Researcher: How does a binder grip a helical surface where greasy side chains and exposed glycines lie among charged residues? The target is a DUF6673 domain-containing protein from Clostridia, possibly just one domain of it.

Target: MLIMGHEVQDLDFLDADVLEKVEAAGEKVVNECKKAGKAKKESEGVRIQCKAIAEFIDELFGKGTAEKLIKNGSNLFTCINVYGEVVSEIEKNKAEQNKKFDSIFDKYSIARIKRE

Starting minibinder: MSKKEKEEFYDKAEEYFEELIEAIENGASEEEIEKLIEKLEKILSKRPYKYGIKAQVVILDSAFKRGMKIDKDILLEFIKSLLKQLREIRKNQ

Predicted complex (target, then binder):
Amino acid sequence: MLIMGHEVQDLDFLDADVLEKVEAAGEKVVNECKKAGKAKKESEGVRIQCKAIAEFIDELFGKGTAEKLIKNGSNLFTCINVYGEVVSEIEKNKAEQNKKFDSIFDKYSIARIKRE
Amino acid sequence: MSKKEKEEFYDKAEEYFEELIEAIENGASEEEIEKLIEKLEKILSKRPYKYGIKAQVVILDSAFKRGMKIDKDILLEFIKSLLKQLREIRKNQ
């Protein structure tokens, strides 16, 4: 799939193991970012949040992917924006895969009804 | 997870996003904005984490809790973008 002009590996969103991996990676981002709210230094909090986002991307799409997508990996809003683009593309591709599956099912169901 | 509960969730989440946008546009204090962000995080937590919007709201809340100053126009554009994402997910369910 294409994310921010970069080719990344496709994910099979009809596969339960893939869905669990995406869900777990997303939960990890939330938990790490909550820990960042307790950081003593602002720079430490920003680094924790940016690291959590980079690890989410690399876990799902392979080592080095976050480095390609994030131009300034120490800037919080740069990292959040990239995270939003990544998640948006994941949800779009998931929806497209589900729609293609449902379309195939409806086609075969209609054909069986007409034969009777 | 009934269809009625799903629609009530989206209705409330969109309402809270719009409340936050209006508050920012009307010059609400950082304290008021932070309270509205926390309210939004709580409503988004009622569903399994599936949309990534919650994580972005949590990141923002954590920054405010550290005392990070965020430009009002940047904040407003970001919140509007999240609401747009929520509406797109709702449309495609």

Modeller: It has to cover the nonpolar patches while leaving polar groups with partners or water. Initially, the binder's third helix lies against target Val30, Cys33, Leu76, Ile80 and Tyr83. All structures and outcomes here come from prediction, with no laboratory measurement.

Researcher: Do Tyr51→Asp and Arg66→Trp in the binder enhance affinity over the starting sequence?

Modeller: No, predicted affinity is diminished. Tyr51 only grazes target Glu91, while Arg66 rests on target Gly45 and hydrogen-bonds to Gln49. Tryptophan may not preserve that bond, but the variant has no reliable pose to inspect.

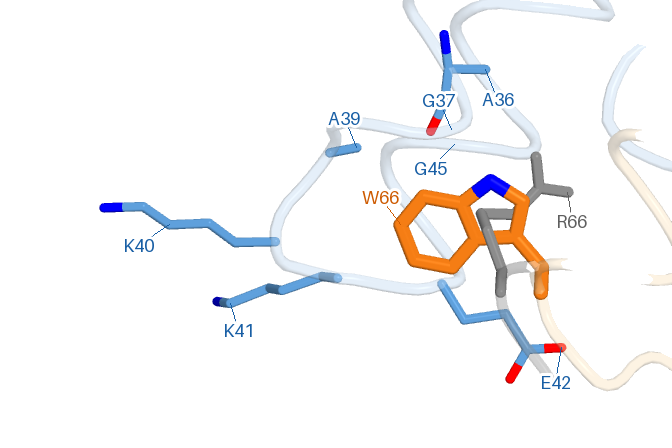
Arg66→Trp near target Ala36, Glu42 and Gly45, with the old side chain gray, the new one orange and target residues blue. Each close-up shows one of several predicted models, with close polar atoms joined by dashes; the text follows the consensus of the predictions, so the two can differ.

Researcher: Is a variant with Tyr51→Lys, Arg66→Tyr and Ile74→Val a poorer binder?

Modeller: Yes, it is predicted to be poorer. Ile74, in the fourth helix, has no lasting target contact. Losing Arg66's bond could matter again, though the new pose is too uncertain to tell.

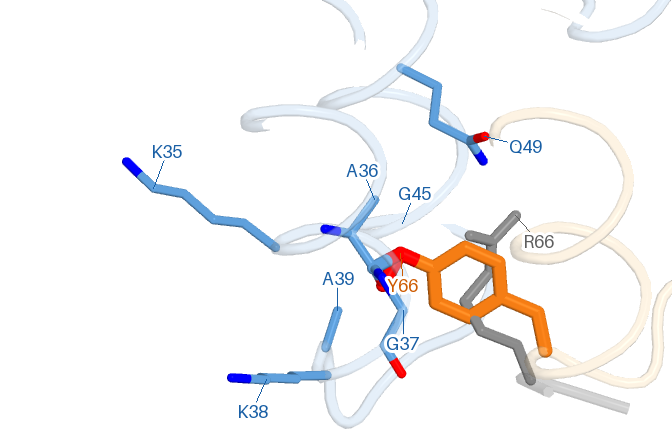
Arg66→Tyr near target Gly45 and Gln49.

Researcher: Could Glu41→Gln, Gln56→Met and Phe78→Asn weaken the interaction?

Modeller: Yes, they likely do. In the parent sequence, Glu41 forms a salt bridge with target Lys34, Gln56 lies against target Ile80 and Tyr83, and Phe78 also meets Ile80. Removing a charge and an aromatic ring could both cost, but no dependable pose emerges.

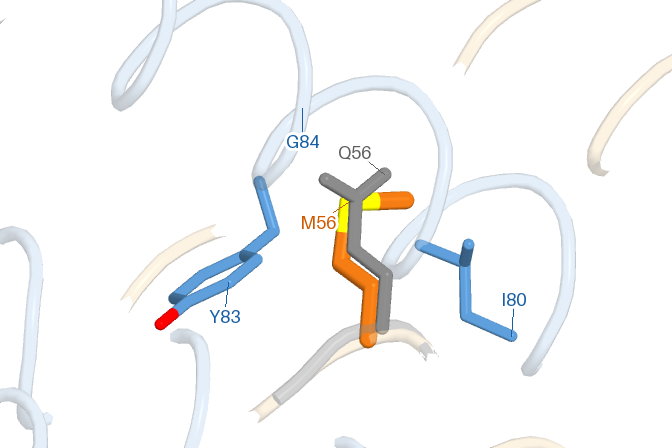
Gln56→Met beside target Ile80 and Tyr83.

Researcher: How should Glu41→Thr, Arg66→His and Gln85→His rank against the parent sequence?

Modeller: Below it in predicted binding. Gln85 only brushes target Gly84. The shorter residues at 41 and 66 may not reach target Lys34 and Gln49, although the binder's placement is unresolved.

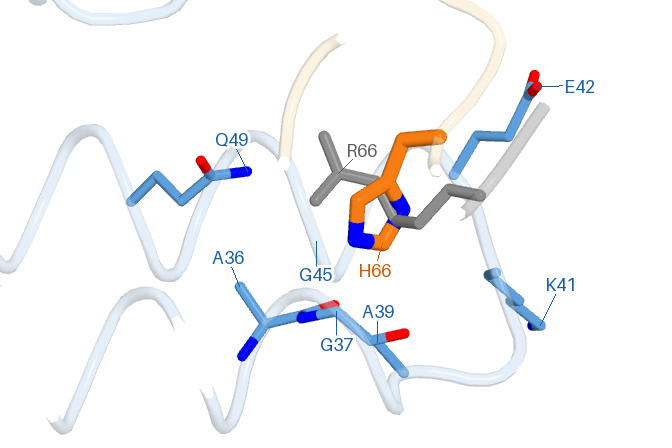
Arg66→His near target Gly45 and Gln49.

Researcher: How is binding affected by Phe64→Leu, Arg66→Trp and Ile74→Glu?

Modeller: Negatively, in the prediction, and again without a trustworthy pose. Phe64 and Ile74 make no steady target contact, so changing them might disturb the binder's own packing. None of these swaps carries forward.

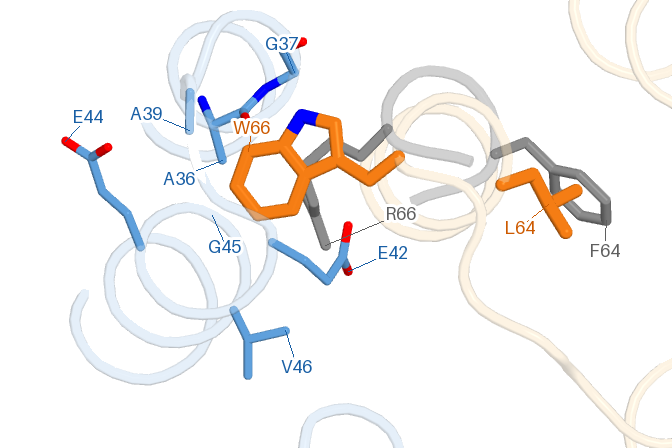
Arg66→Trp and Phe64→Leu, overlaid on the earlier pose near target Ala36, Glu42 and Gly45.

Researcher: Do Glu41→Asp, Ser62→Asn and Ser81→Arg enhance affinity?

Modeller: Yes, predicted affinity is greatly enhanced, and this becomes the parent sequence. Asn62, in the third helix, keeps serine's hydrogen bond to the backbone of target Cys33, adds one to Gln49 and touches Gly37. In the fourth helix, Arg81 hydrogen-bonds to target Asn81, where serine had no steady partner. Longer polar side chains plausibly bridge these gaps, outweighing the salt bridge lost at 41, but the swaps' contributions cannot be separated.

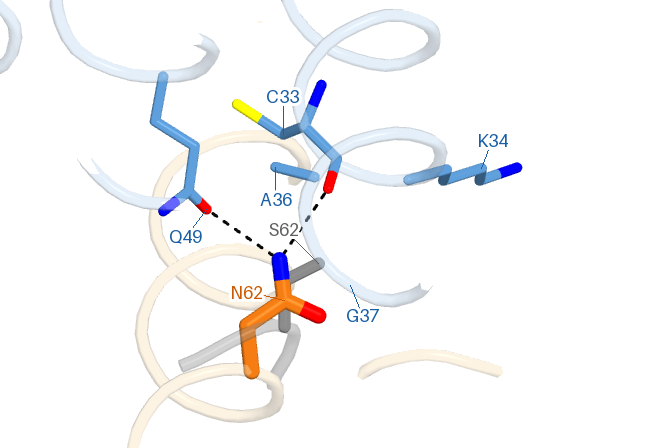
Ser62→Asn beside target Cys33, Gly37 and Gln49.

Researcher: Is a variant with Tyr51→Asp and Phe78→Leu a poorer binder?

Modeller: No, it is predicted to bind better, so both swaps are kept. Loop residue Tyr51 had settled against target Val22, Gly26 and Phe56, and Phe78 against Ile80. Neither replacement holds those contacts, but binder Tyr49 now hydrogen-bonds to target Glu91 and Lys94. A rearranged loop may account for the gain.

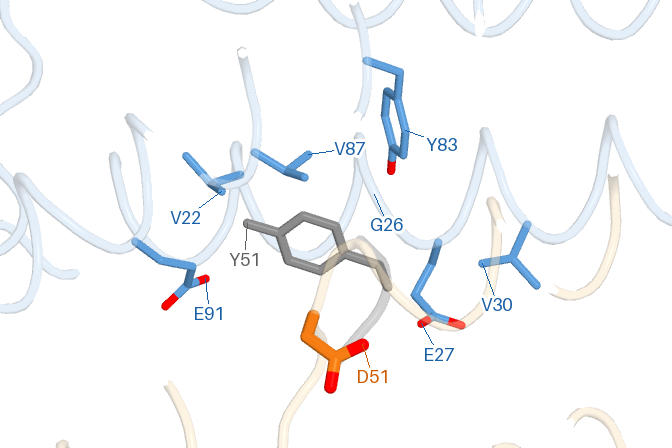
Tyr51→Asp near target Val22, Gly26 and Glu91.

Researcher: Could Lys54→Phe, Arg81→Asn and Gln85→His weaken the interaction?

Modeller: Yes, the prediction is much weaker binding. Phe54 loses lysine's contact with target Val30. Binder Asn81 lacks arginine's hydrogen bond to target Asn81 and its salt bridge to Glu85, probably for want of reach and charge. His85 trades a bond to the target's Gly84 backbone for contact with Ser88, and Tyr49's bonds disappear too.

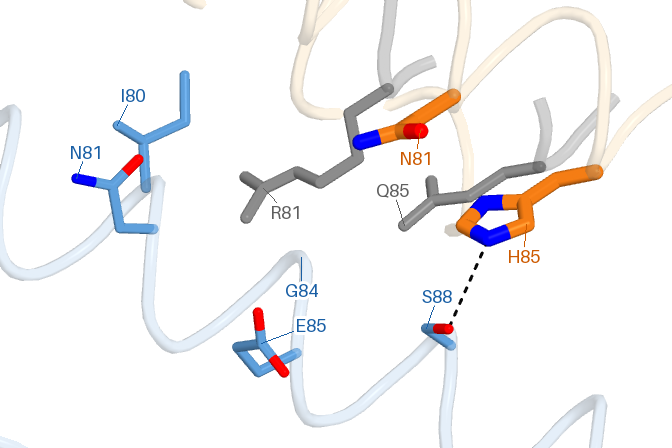
Gln85→His and Arg81→Asn facing target Asn81, Gly84, Glu85 and Ser88.

Researcher: How should Ile59→Arg, Leu60→Arg and Ile70→His rank?

Modeller: Far below the parent sequence in predicted binding, with no credible pose. Ile59 nestles among target Cys33, Gln49, Leu76 and Ile80, Leu60 touches Ile80, and loop residue Ile70 meets target Phe77. Burying charged or polar groups on this largely greasy patch would probably cost them water with little in return.

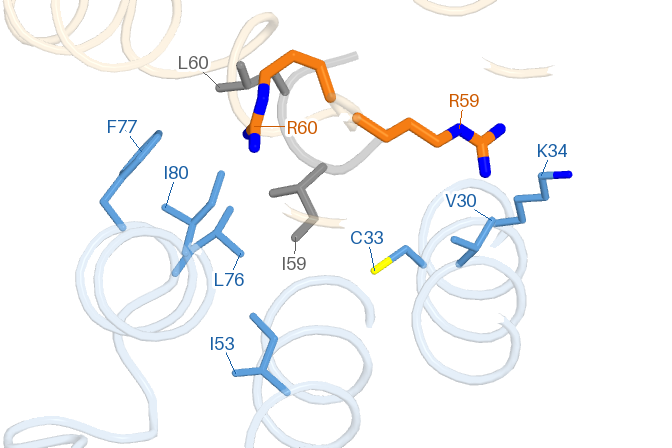
Ile59→Arg and Leu60→Arg, overlaid on the earlier pose near target Cys33, Leu76, Phe77 and Ile80.

Researcher: How is binding affected by Lys54→Leu and Leu60→Ile?

Modeller: Negatively, by prediction. Both positions keep their target partners, Val30 and Ile80 respectively, while Tyr49 loses its bonds to Glu91 and Lys94. That loss might contribute, as might isoleucine's branching, which suits a helix less well.

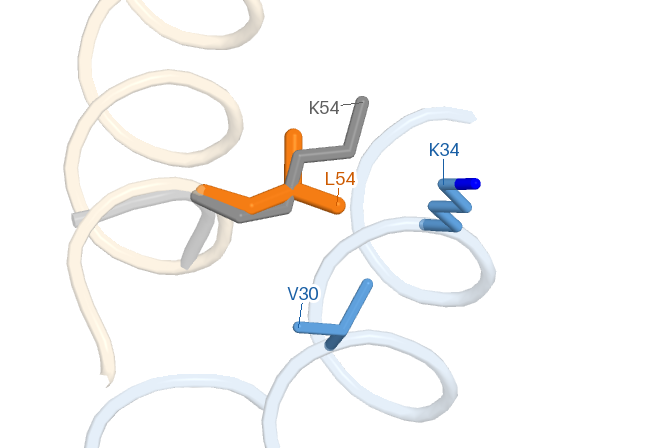
Lys54→Leu beside target Val30 and Lys34.

Researcher: Do Lys54→Leu, Arg66→Trp and Glu88→Met enhance affinity?

Modeller: Yes, predicted affinity is enhanced, making this the parent sequence. Leu54 stays on target Val30. Arg66 had been bonding to the backbone of target Ala36 and Ala39; tryptophan instead lies across Ala36, Glu42 and Gly45, where small residues leave room for a flat ring. Met88 reaches target Ser88 and Glu91, which glutamate did not, perhaps because of charge repulsion. Tyr49's bonds vanish here as well, so they appear dispensable.

Leu54 and Trp66 both appeared in weaker variants, so context seems to matter. Asn62 now bonds to Gln49, for instance, which may free position 66 for packing.

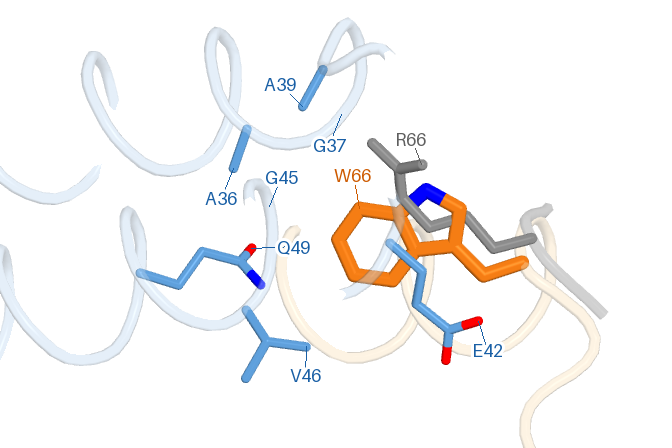
Arg66→Trp against target Ala36, Glu42 and Gly45.

Researcher: Is a variant with Glu7→Lys and Leu36→Tyr a poorer binder?

Modeller: No, it is predicted to be about equivalent. These positions, in the first and second helices, have no steady target contact before or after. The parent sequence stands.

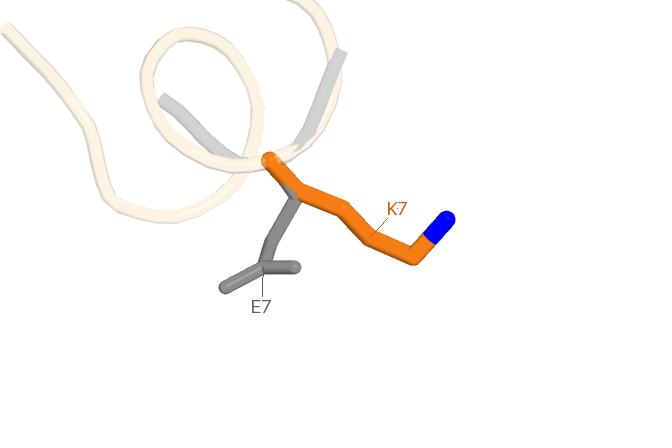
Glu7→Lys, with no target residue close enough to draw.

Researcher: Could Ala55→Phe, Ile59→Phe and Arg81→Tyr weaken the interaction?

Modeller: Yes, they likely weaken it greatly, and no clear pose remains. Ala55 fits against target Val29, Val30 and Tyr83, so rings there and at 59 may crowd the interface. Tyrosine also cannot supply Arg81's salt bridge to target Glu85.

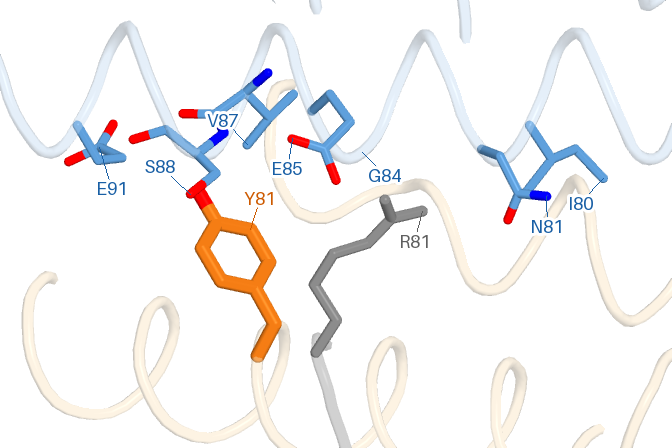
Arg81→Tyr near target Asn81, Gly84 and Glu85.

Researcher: How should Glu30→Ala, Ile53→Pro and Ile89→Ala rank?

Modeller: Far below the parent sequence in predicted binding. Positions 30 and 53 make no steady target contact either way. Ala89 only skims target Glu91, where isoleucine sat against it, and Leu60 slips off target Ile80. These changes hardly explain so large a drop; proline may distort the third helix.

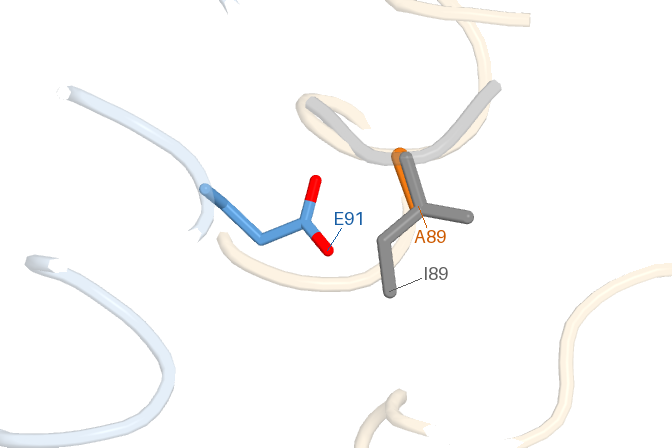
Ile89→Ala beside target Glu91.

Researcher: How is binding affected by Ala55→Leu, Ile59→His and Asn92→Arg?

Modeller: Very negatively, in the prediction, and the binder shifts. Leu55 moves onto target Cys33, Ile53 and Ile80, keeping Tyr83, while His59 retains only Leu76. The larger residue at 55 may be intruding on the space Ile59 filled. Arg92 also loses asparagine's hydrogen bonds to target Glu91 and its contact with Ala95.

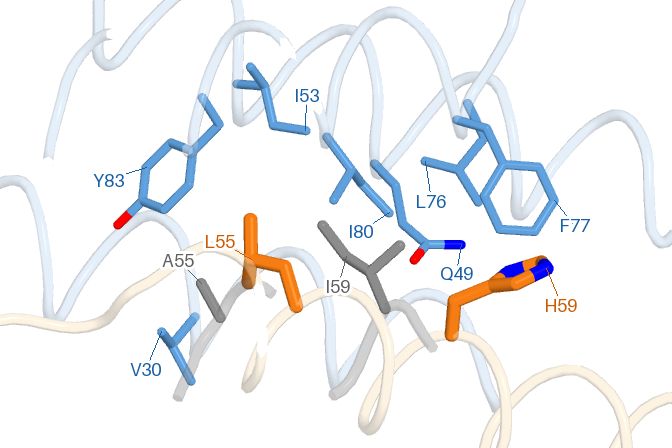
Ala55→Leu and Ile59→His near target Ile53, Leu76, Ile80 and Tyr83.

Researcher: Do Met68→Gln and Arg81→Ser enhance affinity?

Modeller: No, predicted affinity is sharply diminished. In the loop, Gln68 gains a hydrogen bond to target Glu42 but loses methionine's nonpolar contact with Leu76. Ser81 gives up arginine's links to target Asn81, Gly84 and Glu85, and neighbouring Gln85 loses its hydrogen bonds too. Either swap could be responsible.

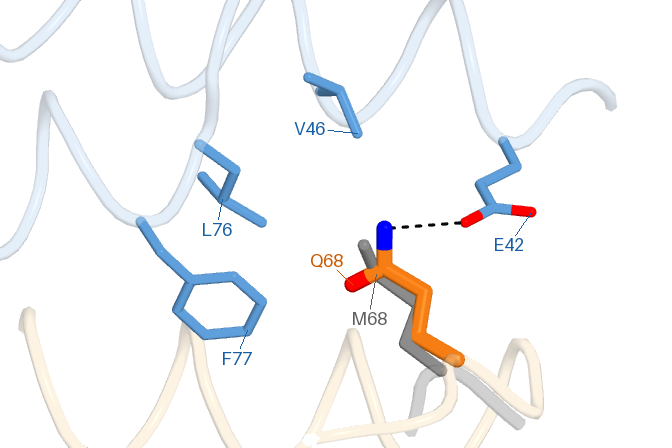
Met68→Gln near target Glu42 and Leu76.

Researcher: Which design comes out best overall?

Modeller: The one completed by Lys54→Leu, Arg66→Trp and Glu88→Met, which also carries Asp41, Asp51, Asn62, Leu78 and Arg81. It is predicted to bind far better than the starting sequence, with a confidently modelled interface.

Final sequence: MSKKEKEEFYDKAEEYFEELIEAIENGASEEEIEKLIEKLDKILSKRPYKDGILAQVVILDNAFKWGMKIDKDILLELIKRLLKQLRMIRKNQ

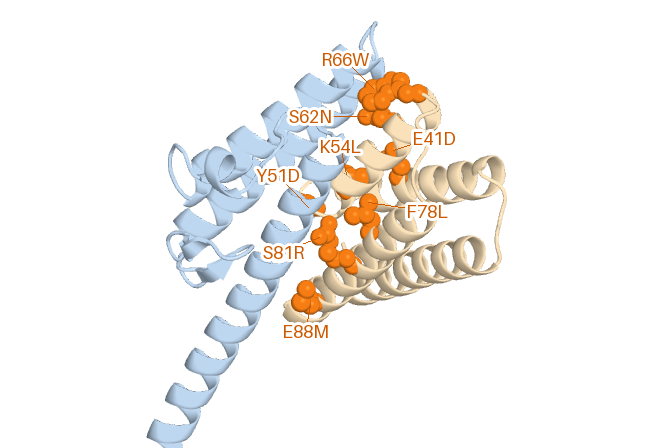
The final complex, with the target pale blue, the binder pale orange and side chains that differ from the start as orange spheres.

Researcher: What does this target want from a binder?

Modeller: The predictions favor a snug nonpolar centre: small Ala55 against target Val30 and Tyr83, aliphatic Ile59 and Leu60 against Ile80, and Met68 and Ile70 covering Leu76 and Phe77. Beside it, they favor an amide at 62 bonding to target Cys33 and Gln49 and, in that setting, a flat Trp66 over Gly45.

Along the binder's fourth helix, they favor a long, positive Arg81 for target Asn81 and Glu85, hydrogen-bonding amides at 85 and 92, and nonpolar Met88 and Ile89 against target Glu91. They argue against bulk at 55, charge or rings at 59, proline at 53 and replacing Arg81. Because the swaps came in groups, each of these preferences is an inference.